The target was a type II toxin-antitoxin system toxin of the RelE/ParE family.

Target sequence: MASSYTLKVAPAAVWSLQDAESYKSHYIGIAQAATWSESLFLSSIQAISQDPARYRHNAILSDKGIALRERLSIEDDFRCLYDVDEEHRIIEILLFVSMKQDLEKMLYRYHVLS

Starting nanobody (VHH), numbered sequentially along the chain: EVQLVESGGGLVQPGGSLRLSCAASGFSISGYTMGWFRQAPGQEREFVALITSAGLNTDYSDSAKGRFTISRDNAKNTVYLQMNSLKPEDTGVYFCAAQPPFTLPKSPSDYDYWGQGTQVTVSS

The predicted pose of the binder on its target:
């Protein structure tokens, strides 16, 4: 059976990973931070594309009327926010956020919410 | 001018090995995810292997896994594909390609720069 979903990566996802990498490089060095951020990205898109319905909608955002799914990487202390358009079979990777950061503030900072 | 030039292809018997090289000029590969794709006659280009900009993350197609090894030497601005246990099904033109980080690494349309390709033929 052919893949049923097309993946897209939003600019905000790229920018948030670049910022996280830059922050991490301050503590673990440039090469190690790049390795970490690229690994987080690849593992996230692989897991989400394999089963996009597996990960729940974020409850705090849902309480505010925002329906975005999240995959948690406990190992990296990061969440990957994404959306699924079932009609067109599109998965959009929207944002990477530290689990310690205010999620709503990060959505506005990276222009995921308007 | 950005260029990627593949070499190391040729005719080899089944079970043999080849090492492909991809030399880049006009940019540093250190900032790019590098990929190998292949194309058999009448087929679309298919993903074979990738290696991320820092060189510590790799991935392979199901058909390449366990037989092929991608590597990079940023000092030489070169990417390699070591192909072992070659099969007739591996026959095709092998392309090296480059993309920025955090793009879709297995999709040919998401690669910005492409080489001209090198022919690999696996036949008795």
């Amino acid at each position: 059976m052919a893949s049923s979903y097309t993946l897209k990566v939003a600019p905000a996802a790229v920018w948030s990973l670049q910022d996280a990498e830059s922050y991490k490089s301050h503590y673990i060095g440039i090469a190690q931070a790049a390795t970490w951020s690229e690994s987080l990205f690849l593992s996230s898109i692989q897991a989400i594309s394999q089963d996009p319905a597996r990960y729940r909608h974020n409850a705090i955002l849902s309480d505010k009327g925002i329906a975005l799914r999240e995959r948690l990487s406990i190992e990296d202390d990061f969440r990957c926010l994404y959306d699924v358009d079932e009609e067109h079979r599109i998965i959009e990777i929207l944002l990477f956020v530290s689990m310690k950061q205010d999620l709503e503030k990060m959505l506005y900072r990276y222009h995921v919410l308007s | 001018e950005v260029q990627l030039v593949e070499s190391g292809g040729g005719l080899v018997q089944p079970g043999g090995s080849l090492r492909l090289s991809c030399a880049a000029s006009g940019f540093s590969i250190s900032g790019y995810t590098m990929g190998w794709f292949r194309q058999a006659p009448g087929q679309e280009r298919e993903f074979v292997a990738l290696i991320t900009s820092a060189g510590l993350n790799t991935d392979y197609s199901d058909s390449a896994k366990g037989r092929f090894t991608i590597s990079r030497d940023n000092a030489k601005n070169t990417v390699y594909l070591q192909m072992n246990s070659l099969k007739p099904e591996d026959t095709g033109v092998y392309f090296c390609a480059a993309q920025p980080p955090f793009t879709l690494p297995k999709s040919p349309s998401d690669y910005d720069y492409w080489g001209q390709g090198t022919q690999v033929t696996v036949s008795s």

None of the binders described here was made or assayed, and all structures and effects on binding are computational predictions.

## Mutant 1: Ala54→Val

The edit Ala54→Val, in the binder's CDR2, increased predicted affinity. Alanine had rested against Ala34 and Thr35 on a target helix. Valine kept these contacts, reached target Glu38 and formed a backbone hydrogen bond to it.

The pose also shifted. The backbones of binder Gly55 and Leu56 now bonded to Glu38, and Leu56 packed against that residue instead of Thr35, while binder Asn57 lost its contacts with target Thr35 and Ser39. The gain probably came from the loop settling around the glutamate, whose carboxylate is a good partner for backbone amides. This mutant became the reference, the design on which further edits were made.

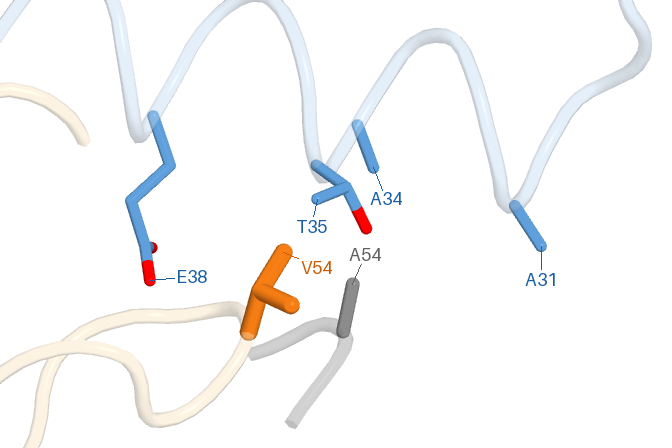
Ala54→Val, with the old side chain in gray, the new one in orange, and target Ala31, Ala34, Thr35 and Glu38 in blue. The close-ups each come from a single predicted structure, whose polar contacts are dashed; a bond that most other predictions lack is treated as absent in the text.

## Mutant 2: Phe102→Val

With Phe102→Val in CDR3, the nanobody was expected to be a much weaker binder. The phenyl ring had lain among the target's helical residues Val14, Leu17, Gln18, Ser37 and Phe41, whereas the mutant could not be placed reliably on the target. Valine was presumably too short to fill this largely nonpolar site, and the edit was discarded.

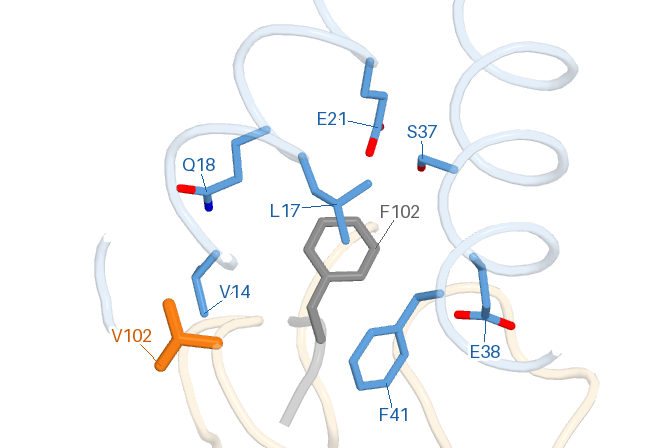
Phe102→Val overlaid on the reference pose, among target residues including Val14, Leu17, Gln18, Ser37 and Phe41.

## Mutant 3: Asn57→Tyr

The modelled interaction became stronger after the CDR2 edit Asn57→Tyr. Both side chains packed against target Leu42, so the position acquired no new partner. A broad aromatic ring may simply have covered the leucine better than a small polar amide did. Tyr57 joined Val54 in the reference.

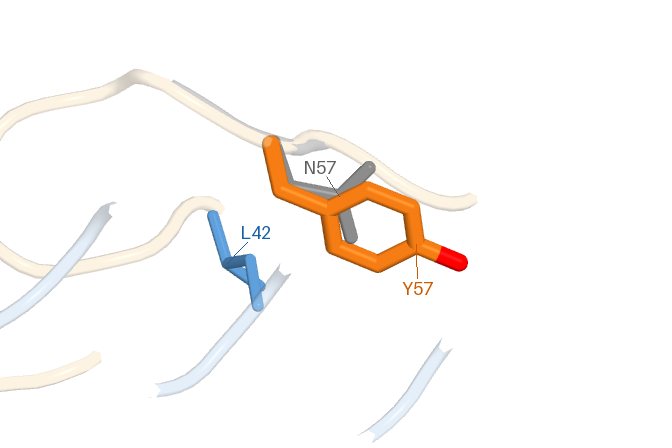
Asn57→Tyr beside target Leu42.

## Mutant 4: Asp112→Leu

Asp112→Leu, near the end of CDR3, sharply decreased predicted affinity. The aspartate had made no lasting contact with the target, yet its replacement left no dependable model of the complex. The contacts did not explain this result, although an effect on the conformation of the loop was possible. Asp112 was retained.

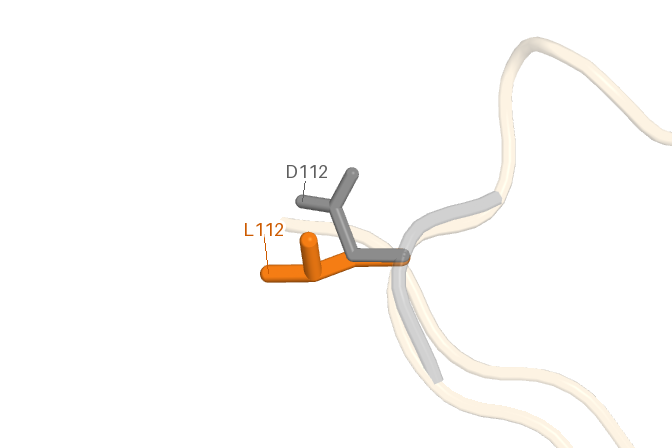
Asp112→Leu overlaid on the reference pose, with no target residue near enough to be drawn.

## Mutant 5: Pro101→Leu

The CDR3 edit Pro101→Leu made the modelled interaction far weaker. Proline had only grazed target Val14 and Gln18, and with leucine the binding geometry became uncertain. Because proline restricts the backbone, its contribution may have been to position the neighbouring binder residue, Phe102. The reference was unchanged.

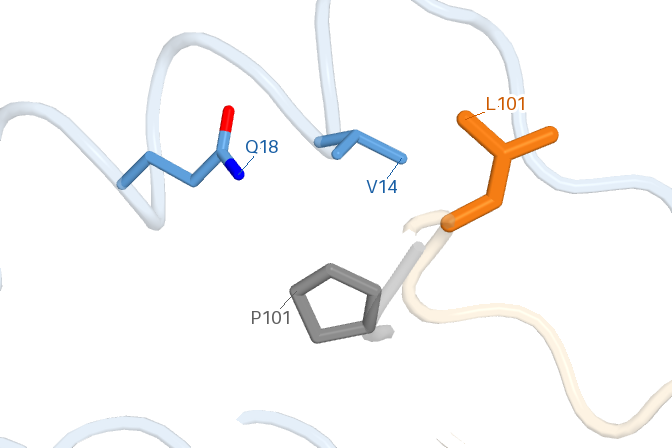
Pro101→Leu superimposed on the reference pose near target Val14 and Gln18.

## Mutant 6: Leu104→Trp

Predicted affinity fell steeply with Leu104→Trp in CDR3. In the reference, the leucine leaned against target Phe41; with tryptophan, no convincing pose emerged. Although aromatic rings often pair well, the large, rigid indole probably could not be accommodated here, and leucine was kept.

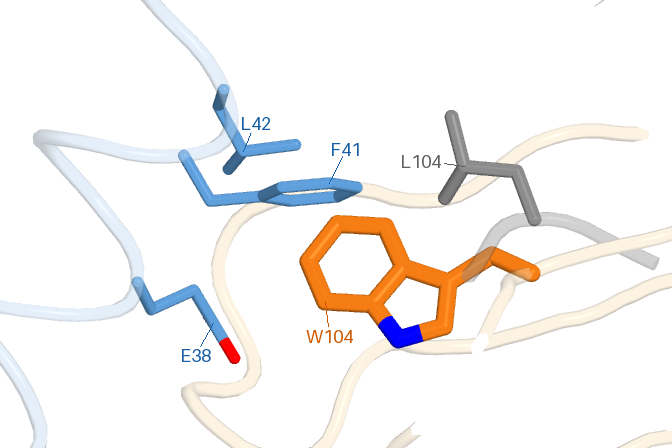
Leu104→Trp overlaid on the reference pose, with target Glu38, Phe41 and Leu42.

## Mutant 7: Leu56→Arg

The mutant carrying Leu56→Arg in CDR2 was expected to bind much more weakly. Leucine had packed against target Glu38, Ser39 and Leu42. Arginine preserved the backbone hydrogen bond to Glu38 and added a hydrogen bond to Ser39, but gave up the packing. The new polar contact apparently did not compensate for the loss of a close nonpolar fit along the helix. The edit was not carried forward.

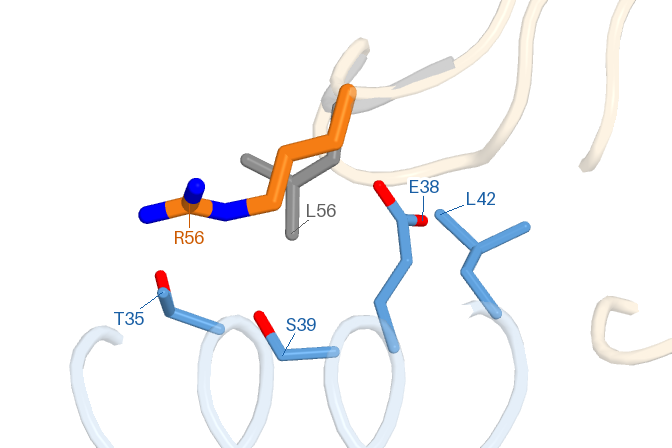
Leu56→Arg alongside target Thr35, Glu38, Ser39 and Leu42.

## Mutant 8: Phe102→Leu

Phe102→Leu in CDR3 caused a large decrease in predicted affinity. Where the ring had engaged target Val14, Leu17, Gln18, Ser37 and Phe41, leucine merely brushed Leu17. The pose shifted, separating binder Val54 from target Thr35 and binder Leu104 from target Phe41, and breaking the backbone hydrogen bond from binder Gly55 to target Glu38. Hydrophobicity alone thus seemed insufficient, and the shape of the ring may have helped to align the whole interface. Phenylalanine stayed.

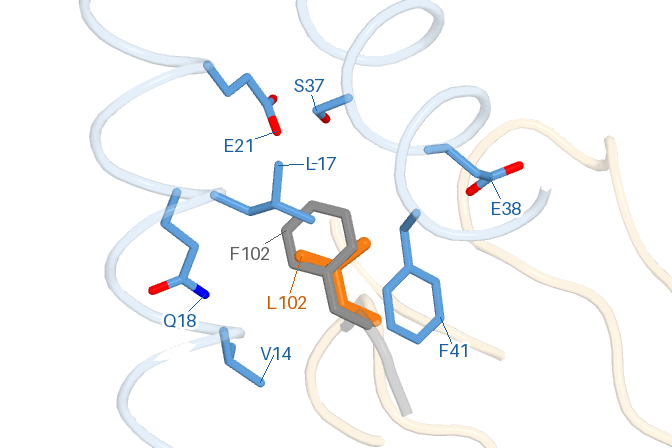
Phe102→Leu among target residues including Val14, Leu17, Gln18, Ser37 and Phe41.

## Mutant 9: Pro101→Gly

After Pro101→Gly in CDR3, the modelled interaction was much weaker. Proline's light contacts with target Val14 and Gln18 disappeared. Binder Phe102 gained a backbone hydrogen bond to target Gln18 but stopped packing against Gln18 and Ser37, and binder Tyr57 moved from target Leu42 to Phe41 and Ile45. Since both a larger and a smaller residue had fared poorly, the rigidity of proline was the likelier requirement than its size. Pro101 remained in the reference.

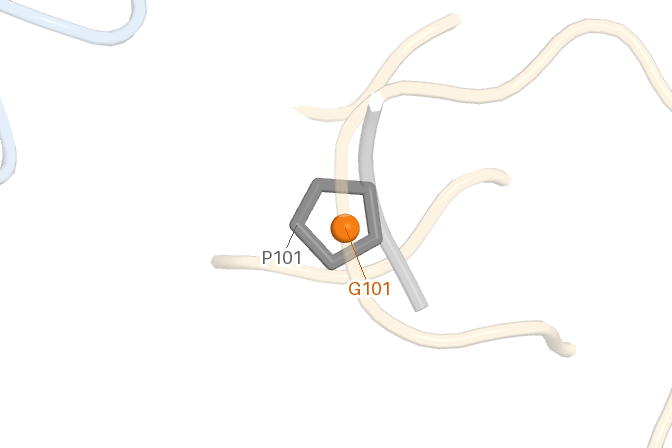
Pro101→Gly, with the reference binder laid onto the mutant's pose and no target residue close enough to be drawn.

## Mutant 10: Thr103→Ser

Thr103→Ser, also in CDR3, greatly decreased predicted affinity. Threonine had made only glancing contact with target Val9, Val14 and Phe41, yet removing its methyl group left the binder without a well-defined placement. Such slight contacts hardly accounted for the loss, and the branched side chain may instead have steadied the loop. The edit was dropped.

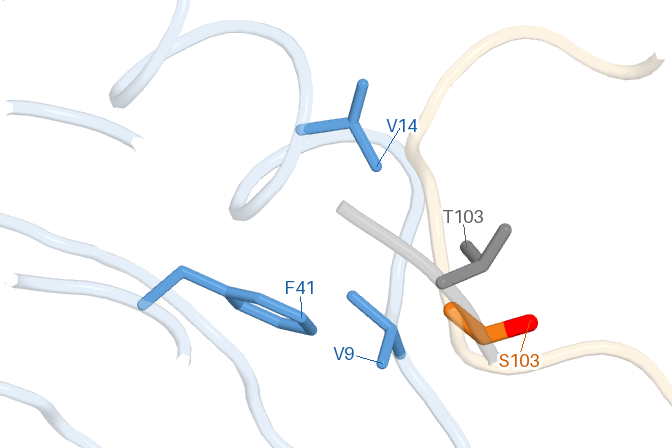
Thr103→Ser overlaid on the reference pose near target Val9, Val14 and Phe41.

## Mutant 11: Val54→Ile

A far weaker binder was expected from Val54→Ile in CDR2. Valine had fitted against target Ala34, Thr35 and Glu38 while its backbone bonded to Glu38, but the isoleucine mutant yielded no trustworthy complex. Together with the earlier result for alanine, this suggested a space large enough for valine with little room for another carbon. Val54 was kept.

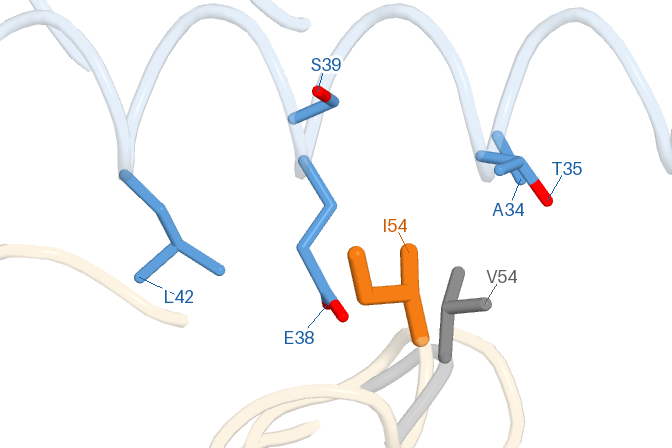
Val54→Ile superimposed on the reference pose, with target Ala34, Thr35, Glu38, Ser39 and Leu42.

## Mutant 12: Ser53→Gly

The CDR2 edit Ser53→Gly weakened the modelled interaction severely. Serine had hydrogen-bonded to target Glu38 through both its backbone and its side chain, and with glycine the complex could not be modelled with confidence. Loss of the hydroxyl, perhaps combined with a more flexible backbone, probably disrupted the arrangement around the carboxylate. The reference retained serine.

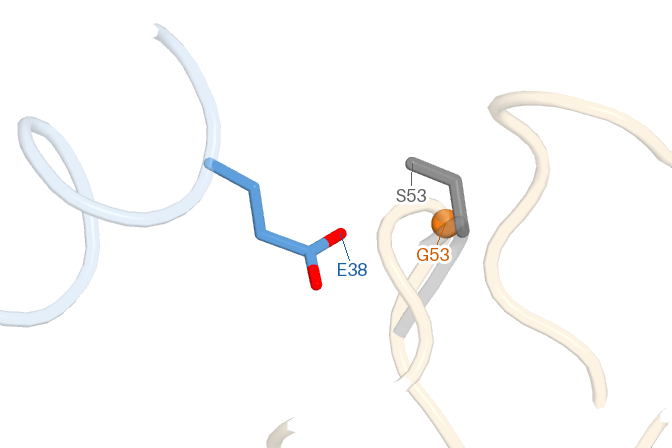
Ser53→Gly overlaid on the reference pose beside target Glu38.

## Mutant 13: Phe102→Val

Phe102→Val was tried again, now in the presence of Tyr57, and predicted affinity dropped far below that of the reference. This time a different pose was obtained, in which valine lay against target Leu42, outside the ring's site among Val14, Leu17, Gln18, Ser37 and Phe41. The small side chain again appeared unable to anchor CDR3 there, and the edit was rejected.

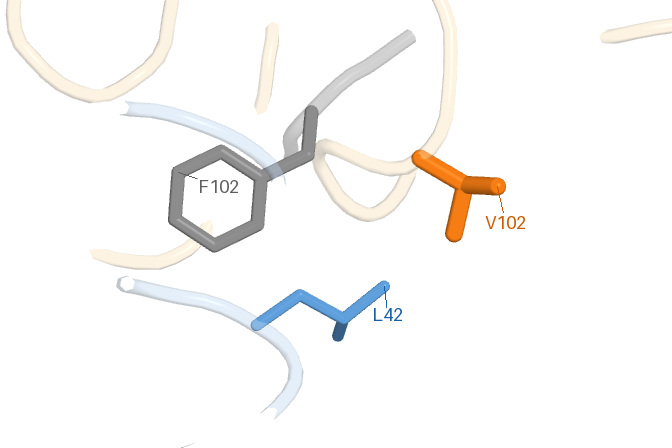
Phe102→Val near target Leu42, with the reference binder laid onto the mutant's pose.

## Mutant 14: Leu104→Phe

With Leu104→Phe in CDR3, the design was expected to be a much weaker binder. Leucine had contacted target Phe41, whereas the mutant had no reliable binding mode. The similar outcome with tryptophan suggested that this position suited a compact aliphatic side chain better than a bulky ring. Leu104 was left in place.

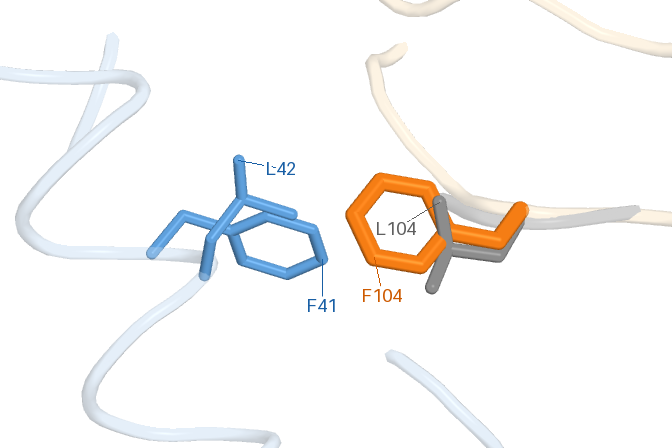
Leu104→Phe overlaid on the reference pose, with target Phe41 and Leu42.

## Mutant 15: Thr52→Arg

Predicted affinity decreased greatly on introducing Thr52→Arg into CDR2. Threonine had both packed against target Glu38 and hydrogen-bonded to it. Arginine could in principle form a salt bridge with glutamate, but no credible pose was found. Its long side chain probably did not fit where the loop already enclosed Glu38 closely, and the edit was set aside.

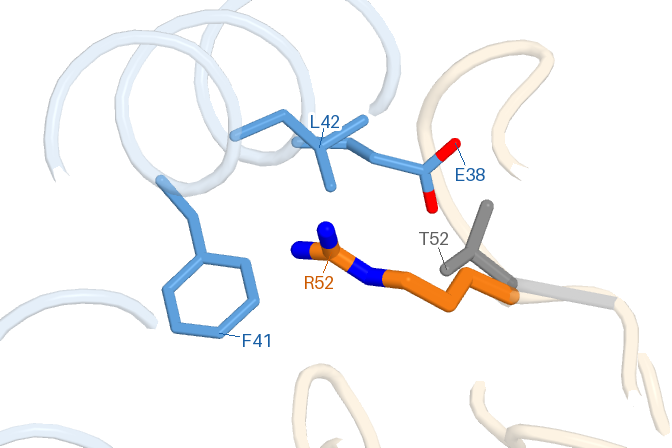
Thr52→Arg superimposed on the reference pose, with target Glu38, Phe41 and Leu42.

## Mutant 16: Pro105→Gly

Pro105→Gly in CDR3 strengthened the modelled interaction. Neither the proline in the reference nor the glycine touched the target consistently, but binder Pro101 now packed against target Gln18, which it had previously only grazed. The benefit was therefore likely indirect, with a freer backbone letting the loop settle against the helix. Gly105 was carried forward with Val54 and Tyr57.

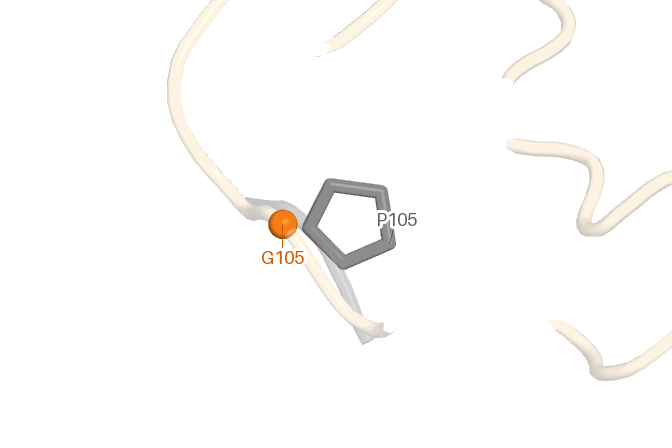
Pro105→Gly, with no target residue near enough to be drawn.

## Mutant 17: Phe102→Trp

The CDR3 edit Phe102→Trp lowered predicted affinity by a wide margin. Tryptophan contacted the same target residues as phenylalanine, namely Val14, Leu17, Gln18, Ser37 and Phe41. Elsewhere, however, packing was lost between binder Thr52 and target Glu38, and between binder Pro101 and target Gln18. The larger ring may have occupied the site at the expense of the surrounding fit, and the reference was retained.

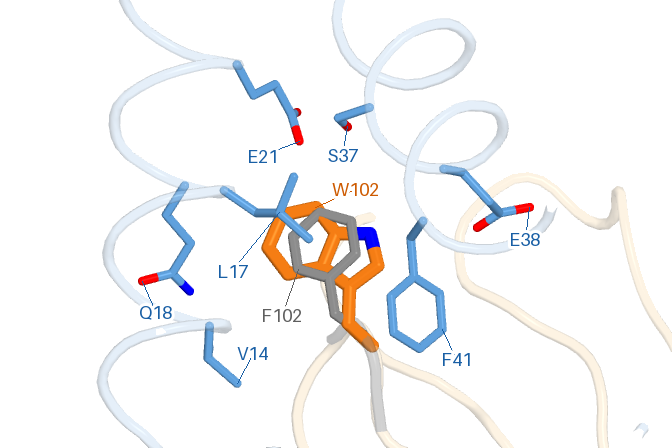
Phe102→Trp among target residues including Val14, Leu17, Gln18, Ser37 and Phe41.

## The final design and the preferences of the target

The best design combined Ala54→Val, Asn57→Tyr and Pro105→Gly. Its interface was modelled with confidence, and it was expected to be a much stronger binder than the starting nanobody.

Final sequence: EVQLVESGGGLVQPGGSLRLSCAASGFSISGYTMGWFRQAPGQEREFVALITSVGLYTDYSDSAKGRFTISRDNAKNTVYLQMNSLKPEDTGVYFCAAQPPFTLGKSPSDYDYWGQGTQVTVSS

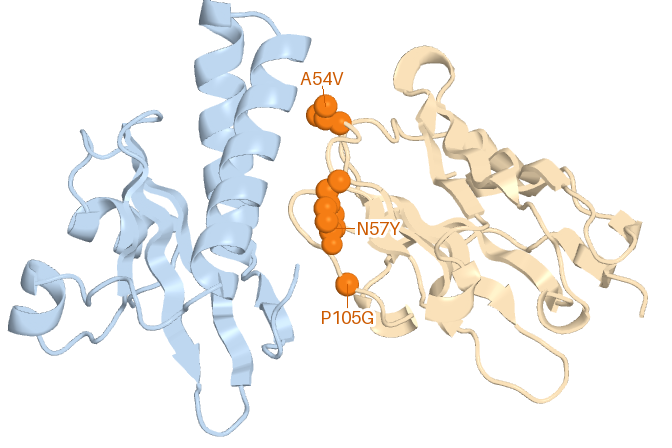
The final complex, with the target in pale blue, the binder in pale orange and the side chains that differ from the start as orange spheres.

The predictions favored a binder that wrapped CDR2 around target Glu38, with hydrogen bonds from the small hydroxyl side chains of Thr52 and Ser53 and from the backbone of residues 53 to 56. Around this polar centre they favored close nonpolar packing: valine at binder position 54 against target Ala34 and Thr35, and leucine at 56 and tyrosine at 57 against target Leu42. In CDR3, they favored phenylalanine at 102 in the site lined by target Val14, Leu17, Gln18, Ser37 and Phe41, supported by proline at 101, threonine at 103, leucine at 104 and a flexible glycine at 105.

The changes to avoid, according to the same predictions, were arginine at binder position 52 or 56, glycine at 53, isoleucine at 54, aromatic rings at 104, and either a smaller aliphatic side chain or a larger ring at 102. The replacements tried at Pro101, Thr103 and Asp112 were also costly, so having little contact with the target did not make a residue safe to change.